A leucine on one helix of the target, chorismate lyase from Paenibacillus, is the centrepiece of this binding site. It belongs to a hydrophobic patch of leucines and isoleucines edged by aspartates, which a 73-residue minibinder covers mainly with its second and third helices and a loop. Nothing here is measured: the structures are predicted, and every gain or loss of binding is a computed judgement of the modelled interface.

Target sequence: MTIYADNEQDQLLISDLLLQTDGSTTRTIEIIVRNQVNIHVYEHERTVSESVPEDVRQAFPANGQFIRRLSSLTLPGRVLSYNIVYANLLTLPADLARQLDNRQFPLGKLLAEYPTRREITETGIEHRSGMEAFAPYSLTASAYLMKKYKIMGGDSCWFYLIEYFDLDAIVRSASRIASSKP

Starting binder: MAIVRLAGKDIDISNMTDKERIKLAPKYHMNNGGLSDEELDEKAEAYLKLFKRYGIVEDMLKAFGLDPYKKNQ

Co-folded model of the target and the binder:
């Protein structure tokens, strides 16, 4: 029988929550840290299908021009997660594709006007060495929780996301409280 | 009266405890791979304790669409 320390048990439960929810992981993180997070965009570019990972390409109907966005969710002085977003311009509604390509709005705001759902495709742990896309942008942890999922508009995959969570940073940003509130 | 729609069913959560409400999240809103009722109960208890330790019970219920304090009158 293994006995976990309090912090370790909290980390296991928070890990399970982040990886397994079919809801917004950004909103989940904000609730846990009791603060609004910022989005920092490192890269936003058009790319060719050959440079897109095979499991991502298989989520979309055909070759075409892809958007790839690298970003992070942050608090002051601290990165909580790193994110890759893929979209195929052929599968998005034209208005959404135009706004995304022009980088006018955060993805969450763009999606607020559209009915969507999330489908988890993979969860796990990714080591820093497997996060090559973020090599130019100072990774501080040796390992990250990893979640891959699709954002579906109807039966179409509109976005494929890969999220890497710094679990320790998230838990350290959360505050345990006394249960004395009336 | 608080009624929520989960997996095509209307479920009345008005008279549920917080644990009973939280139990619906791993059942309907999490990718858990078919947990037994006993496993769901254990997970609900663990989540309730976690949420209480961090003061986020109400916010997590709202995030799952399980808020007992919606205006329904």
């Amino acid at each position: 029988m293994t006995i976990y320390a309090d912090n370790e048990q909290d980390q296991l439960l928070i890990s399970d929550l982040l990886l397994q929810t079919d809801g917004s992981t950004t909103r989940t993180i904000e609730i846990i840290v009791r603060n609004q997070v910022n989005i920092h965009v490192y890269e936003h570019e058009r790319t060719v299908s050959e440079s897109v990972p095979e499991d991502v390409r298989q989520a979309f109907p055909a070759n075409g021009q892809f958007i790839r966005r690298l970003s992070s969710l942050t608090l002051p002085g601290r990165v909580l997660s790193y994110n890759i977003v893929y979209a195929n311009l052929l599968t998005l509604p034209a208005d959404l594709a135009r706004q995304l390509d022009n980088r006018q709005f955060p993805l969450g705001k763009l999606l607020a006007e559209y009915p969507t759902r999330r489908e988890i495709t993979e969860t796990g742990i990714e080591h820093r060495s497997g996060m090559e896309a973020f090599a130019p942008y100072s990774l501080t942890a040796s390992a990250y929780l990893m979640k891959k999922y699709k954002i579906m508009g109807g039966d179409s995959c509109w976005f494929y996301l890969i999220e890497y969570f710094d679990l320790d940073a998230i838990v350290r940003s959360a505050s345990r409280i006394a249960s004395s509130k009336p | 009266m608080a009624i929520v729609r989960l997996a095509g069913k209307d479920i009345d959560i008005s008279n549920m405890t917080d644990k009973e409400r939280i139990k619906l999240a791993p059942k309907y809103h999490m990718n858990n791979g078919g947990l037994s009722d006993e496993e769901l109960d254990e997970k609900a208890e663990a989540y309730l304790k976690l949420f209480k330790r961090y003061g986020i019970v109400e916010d997590m219920l709202k995030a799952f669409g399980l808020d007992p304090y919606k205006k329904n009158q």

Each round makes a mutation in the running best, which at first is the starting binder.

## Round 1: K70A

Q: Does the K70A variant gain or lose affinity compared with the running best?

A: Neither; predicted affinity is conserved. Binder position 70 lies in a loop near the C-terminus, and neither lysine nor alanine keeps any lasting contact with the target. Removing the charge appears to cost the interface nothing, and the mutation is not kept.

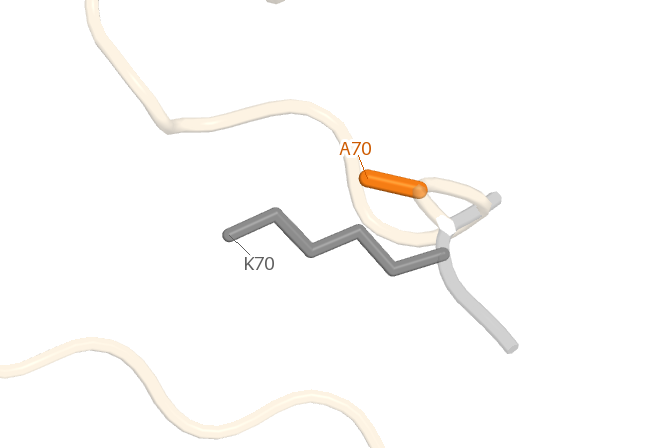
K70A, with the old side chain in gray and the new one in orange; target residues, blue in close-ups, are too distant to appear here. In every panel, a dashed line is a polar contact in that particular model; the text goes by what most predictions agree on, which may be fewer bonds.

## Round 2: M60Y

Q: Should M60Y be considered a downgrade from the running best?

A: Yes, a predicted downgrade. M60, on binder helix 3, rests against the target's L17 and I31, whereas tyrosine only grazes them. A flexible methionine probably fits these branched side chains better than a rigid ring does. A new contact between binder I56 and target R34 does not make up the loss, so M60 stays.

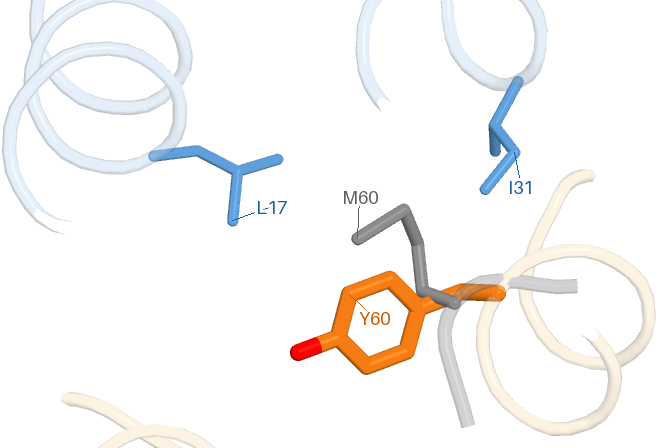
M60Y with target residues L17 and I31.

## Round 3: L50I

Q: Plainly put, is L50I bad news for binding?

A: Yes, modelled binding suffers. L50, on binder helix 2, sits against the target's D10, L13 and I14. Isoleucine meets the same residues, and binder R53 gains packing against target R176, so the contacts do not explain the drop. Branching nearer the backbone may suit the helix or the local fit less well. L50 is retained.

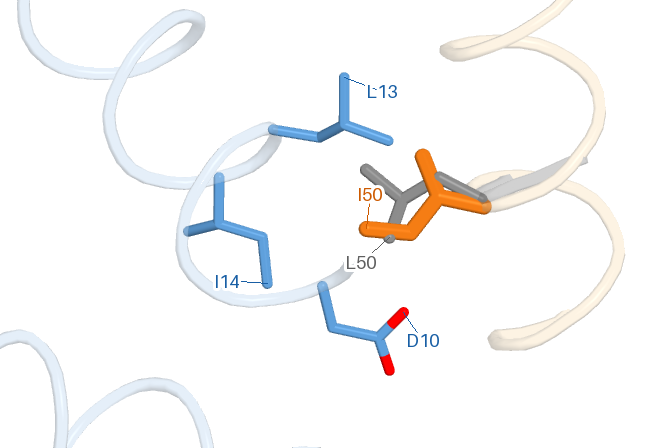
L50I with target residues D10, L13 and I14.

## Round 4: G55Q

Q: Does G55Q impair binding to the target?

A: No; binding is predicted to remain intact. G55, in the loop between binder helices 2 and 3, makes a backbone hydrogen bond to target R34. Glutamine preserves that bond, which needs no particular side chain, and also leans on target I177. The extra contact brings no clear benefit, and the mutation is set aside.

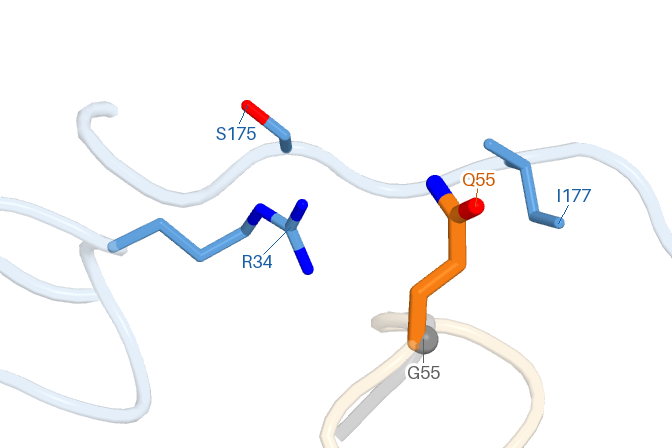
G55Q with target residues R34, S175 and I177.

## Round 5: M60F

Q: Is it true that the M60F variant binds more poorly than the running best?

A: Yes, according to the prediction. Phenylalanine only brushes the target's L17 and I31, where methionine packs well. Binder A63 replaces binder D59 against target I31, and binder I56 reaches target R34. Since both aromatic substitutions lose, the likely problem is the ring's shape more than tyrosine's hydroxyl. M60 stays again.

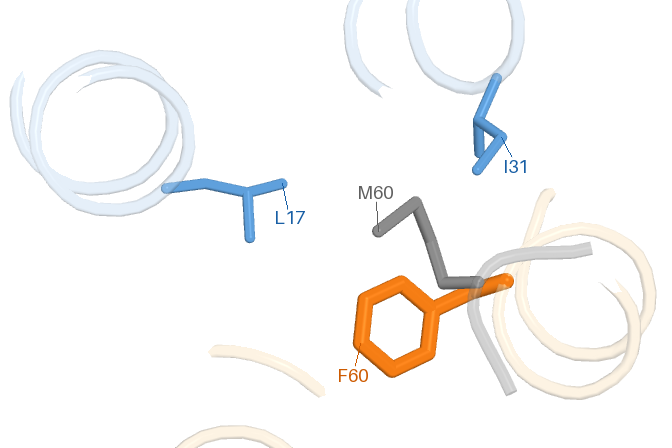
M60F with target residues L17 and I31.

## Round 6: A63S

Q: Is the A63S variant a poorer binder than the running best?

A: No, it is computed to be equivalent. A63, on binder helix 3, makes only glancing contact with target I31, as does serine. This fringe position seems to accept a small side chain whether polar or not. Binder I56 picks up the target's I32 and R34 to no evident advantage, and the starting binder remains the running best.

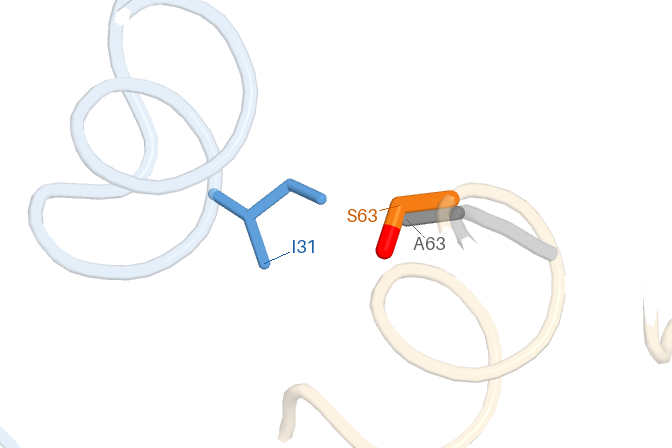
A63S with target residue I31.

## Round 7: P68K

Q: Does P68K raise or lower affinity relative to the running best?

A: It raises predicted affinity. Position 68 is in the binder's C-terminal loop, where neither proline nor lysine holds on to the target, so the contacts offer no explanation. Freeing the backbone from proline's ring or adding a positive charge might help indirectly. P68K is carried forward.

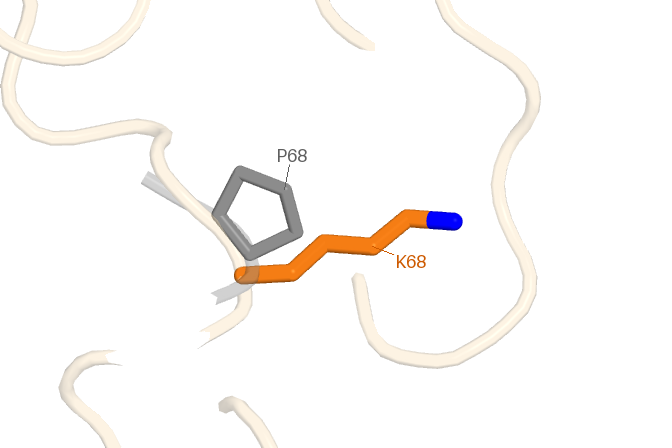
P68K, with no target residue near enough to be shown.

## Round 8: P26L

Q: Would adding P26L count as a downgrade from the running best?

A: No, it is a predicted upgrade. Neither proline nor leucine at this position in binder helix 1 engages the target steadily, but contacts appear elsewhere. Binder N31 now packs against target Q20, and binder Y47 hydrogen-bonds to the backbone of the target's L13 and L17. Leucine generally suits a helix better than proline, so it may help the fold present these residues. The running best becomes P26L/P68K.

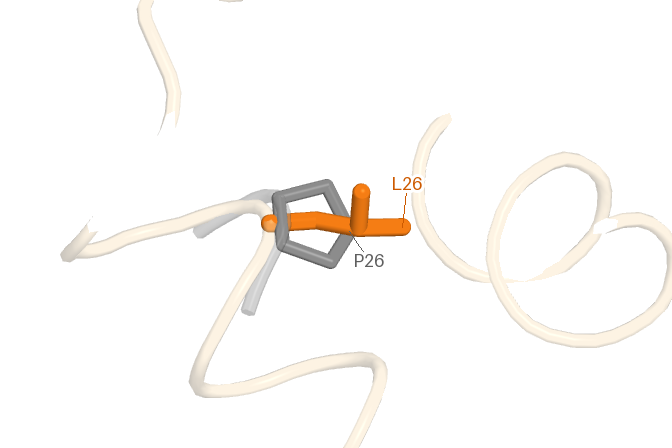
P26L, with no target residue near enough to be shown.

## Round 9: M30S

Q: Is M30S bad news for the interface?

A: Yes, predicted binding falls. In the running best, the binder's loop residue M30 lies across the target's D16, L17, Q20 and T21, of which serine reaches only T21. Binder Y47 also loses its hydrogen bond to the backbone of target L13, while binder F64 gains contact with target T21. A short polar side chain probably leaves uncovered the surface that methionine buries. M30 is kept.

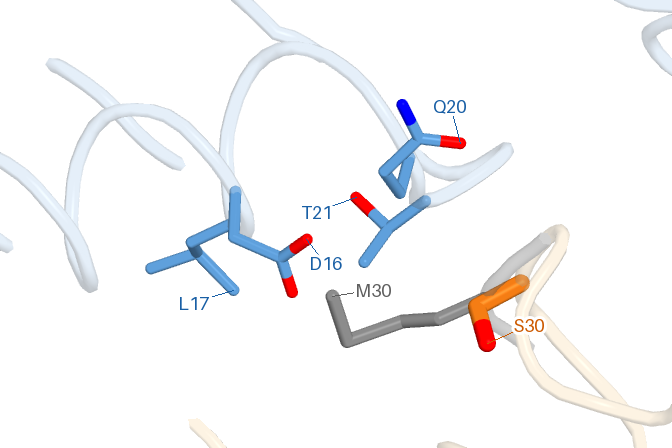
M30S with target residues D16, L17, Q20 and T21.

## Round 10: I56L

Q: Does I56L weaken the binder's hold on the target?

A: No; computed binding is about the same. I56, on binder helix 3, rests on target I31, and leucine touches both that residue and target I32. Either aliphatic shape seems adequate for this part of the patch. The running best is unchanged.

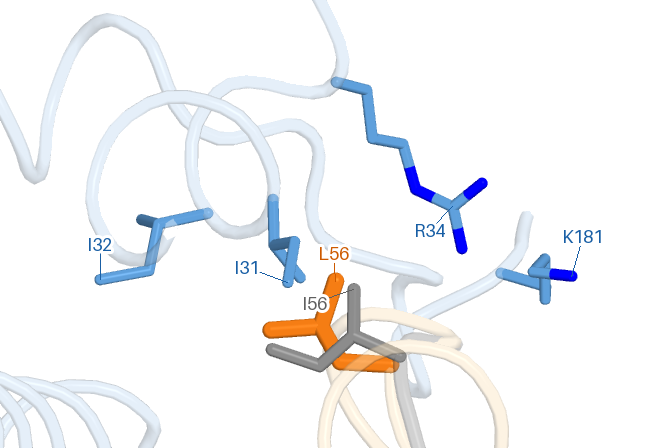
I56L with target residues I31, I32, R34 and K181.

## Round 11: K43V

Q: A colleague thinks the K43V variant binds more poorly than the running best. Is that so?

A: No, predicted binding is comparable. K43, on binder helix 2, forms a salt bridge with target D16, while valine has no stable partner on the target. Target D16 also loses its packing with binder M30 and its hydrogen bond with binder Y47, though binder N31 gains a hydrogen bond to target Q20. The salt bridge may be worth little because water can satisfy both charges. The mutation is not adopted.

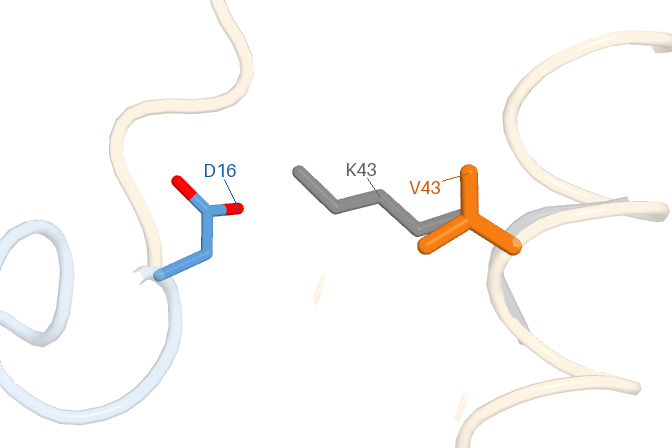
K43V with target residue D16.

## Round 12: Y54L

Q: Does Y54L make a poorer binder than the running best?

A: No, an equivalent one as modelled. Y54, on binder helix 2, hydrogen-bonds to target D10 and lies against the target's D10, A174 and S175. Leucine gives these up and makes a backbone hydrogen bond to target R34, which binder I56 now touches too. Binder Y47 loses its bond to target D16, and binder L50 parts from target I14. The new contacts may offset these losses, or the lost ones may matter little. Y54 stays.

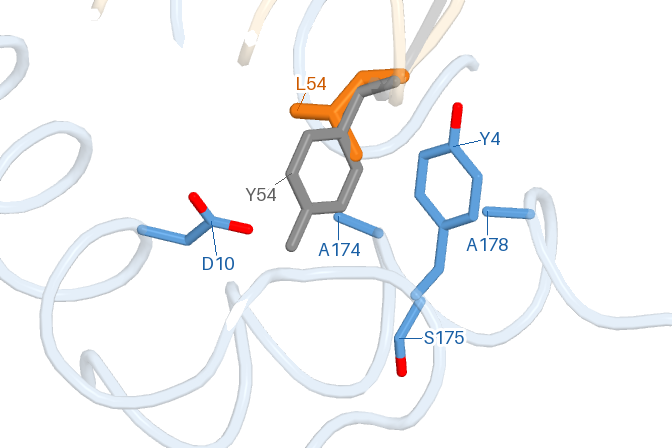
Y54L with target residues Y4, D10, A174, S175 and A178.

## Round 13: G55W

Q: Does the G55W variant gain or lose affinity against the running best?

A: It loses a great deal of predicted affinity. In the running best, the binder's loop residue G55 has no persistent target contact. Tryptophan presses against the target's I14, I32 and R34 and hydrogen-bonds to the backbone of I32, while binder N31 gains a bond to target Q20. However, binder F51 comes away from target L17, and binder I56 and D59 both leave target I31. Because glutamine is tolerated here in round 4, the likely cause is the bulky indole prying the neighbouring helices off the patch. G55 is retained.

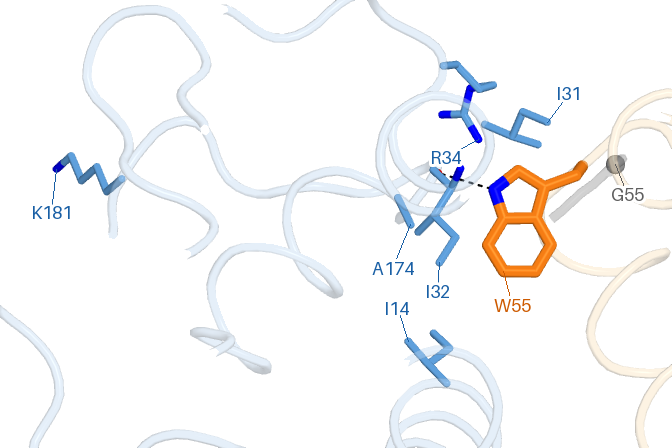
G55W with target residues I14, I31, I32, R34, A174 and K181.

## Round 14: D59S

Q: Should D59S be regarded as a step down from the running best?

A: No, it is predicted to be a lateral move. Aspartate and serine at this position in binder helix 3 both sit against target I31. An isoleucine offers a carboxylate no polar partner, which may be why the charge is dispensable. The mutation is not carried forward.

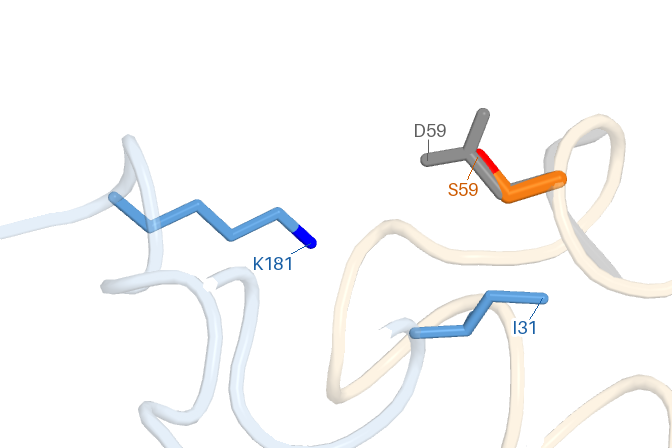
D59S with target residues I31 and K181.

## Round 15: K43N

Q: Does K43N impair binding to the target?

A: No; binding is expected to hold. Asparagine drops the salt bridge from binder helix 2 to target D16 and finds no lasting replacement. As with valine, target D16 also loses binder M30's packing and binder Y47's hydrogen bond. The same result from a polar and a nonpolar substitute suggests that these interactions add little. The running best stands.

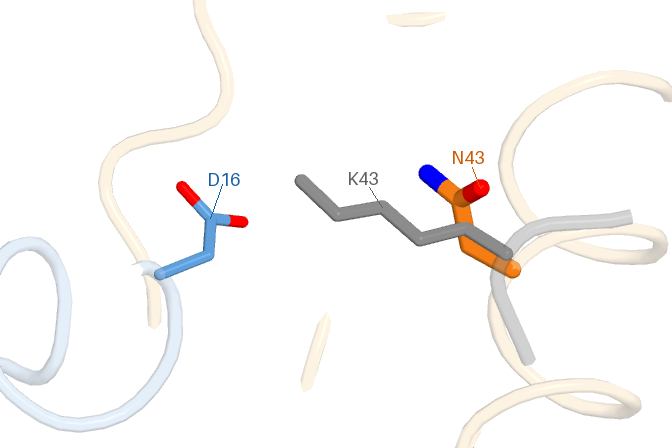
K43N with target residue D16.

## The resulting design

The best design overall is P26L/P68K, which is predicted to bind better than the starting binder and has a confidently modelled interface.

Final binder: MAIVRLAGKDIDISNMTDKERIKLALKYHMNNGGLSDEELDEKAEAYLKLFKRYGIVEDMLKAFGLDKYKKNQ

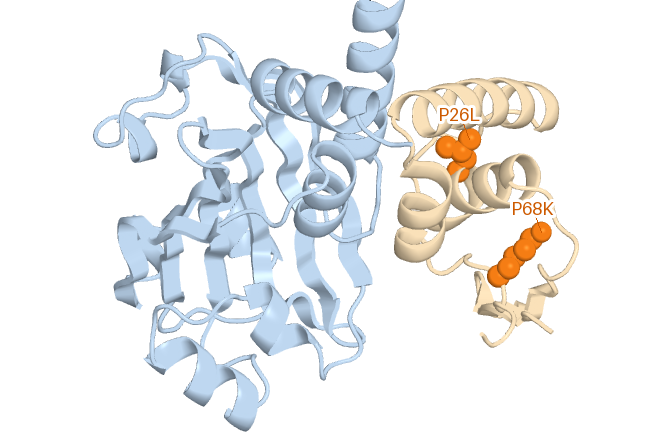
The final complex, with the target in pale blue, the binder in pale orange and the side chains of P26L/P68K as orange spheres.

## What this target wants

The predictions favor close hydrophobic packing over the target's L13, I14, L17 and I31. Binder M30 does better than a short serine, M60 better than an aromatic ring, and L50 better than its isomer isoleucine. Binder A46, Y47 and F51 complete the cover, while binder H29 and N31 pair their backbones with the target's D22 and Q20, respectively, although no round tests those positions.

The edges are more forgiving. Binder positions 43, 54, 56, 59 and 63 accept the substitutions tried, and either the salt bridge to target D16 or the tyrosine hydrogen bond to target D10 can go with little predicted effect. Both predicted gains come from replacing binder prolines that make no steady contact, with leucine at 26 and lysine at 68, so positions off the interface deserve attention.

The changes to avoid, on these predictions, are serine at binder position 30, isoleucine at 50, aromatic rings at 60 and above all tryptophan at 55, whose new contacts come with a loss of packing on the target's L17 and I31.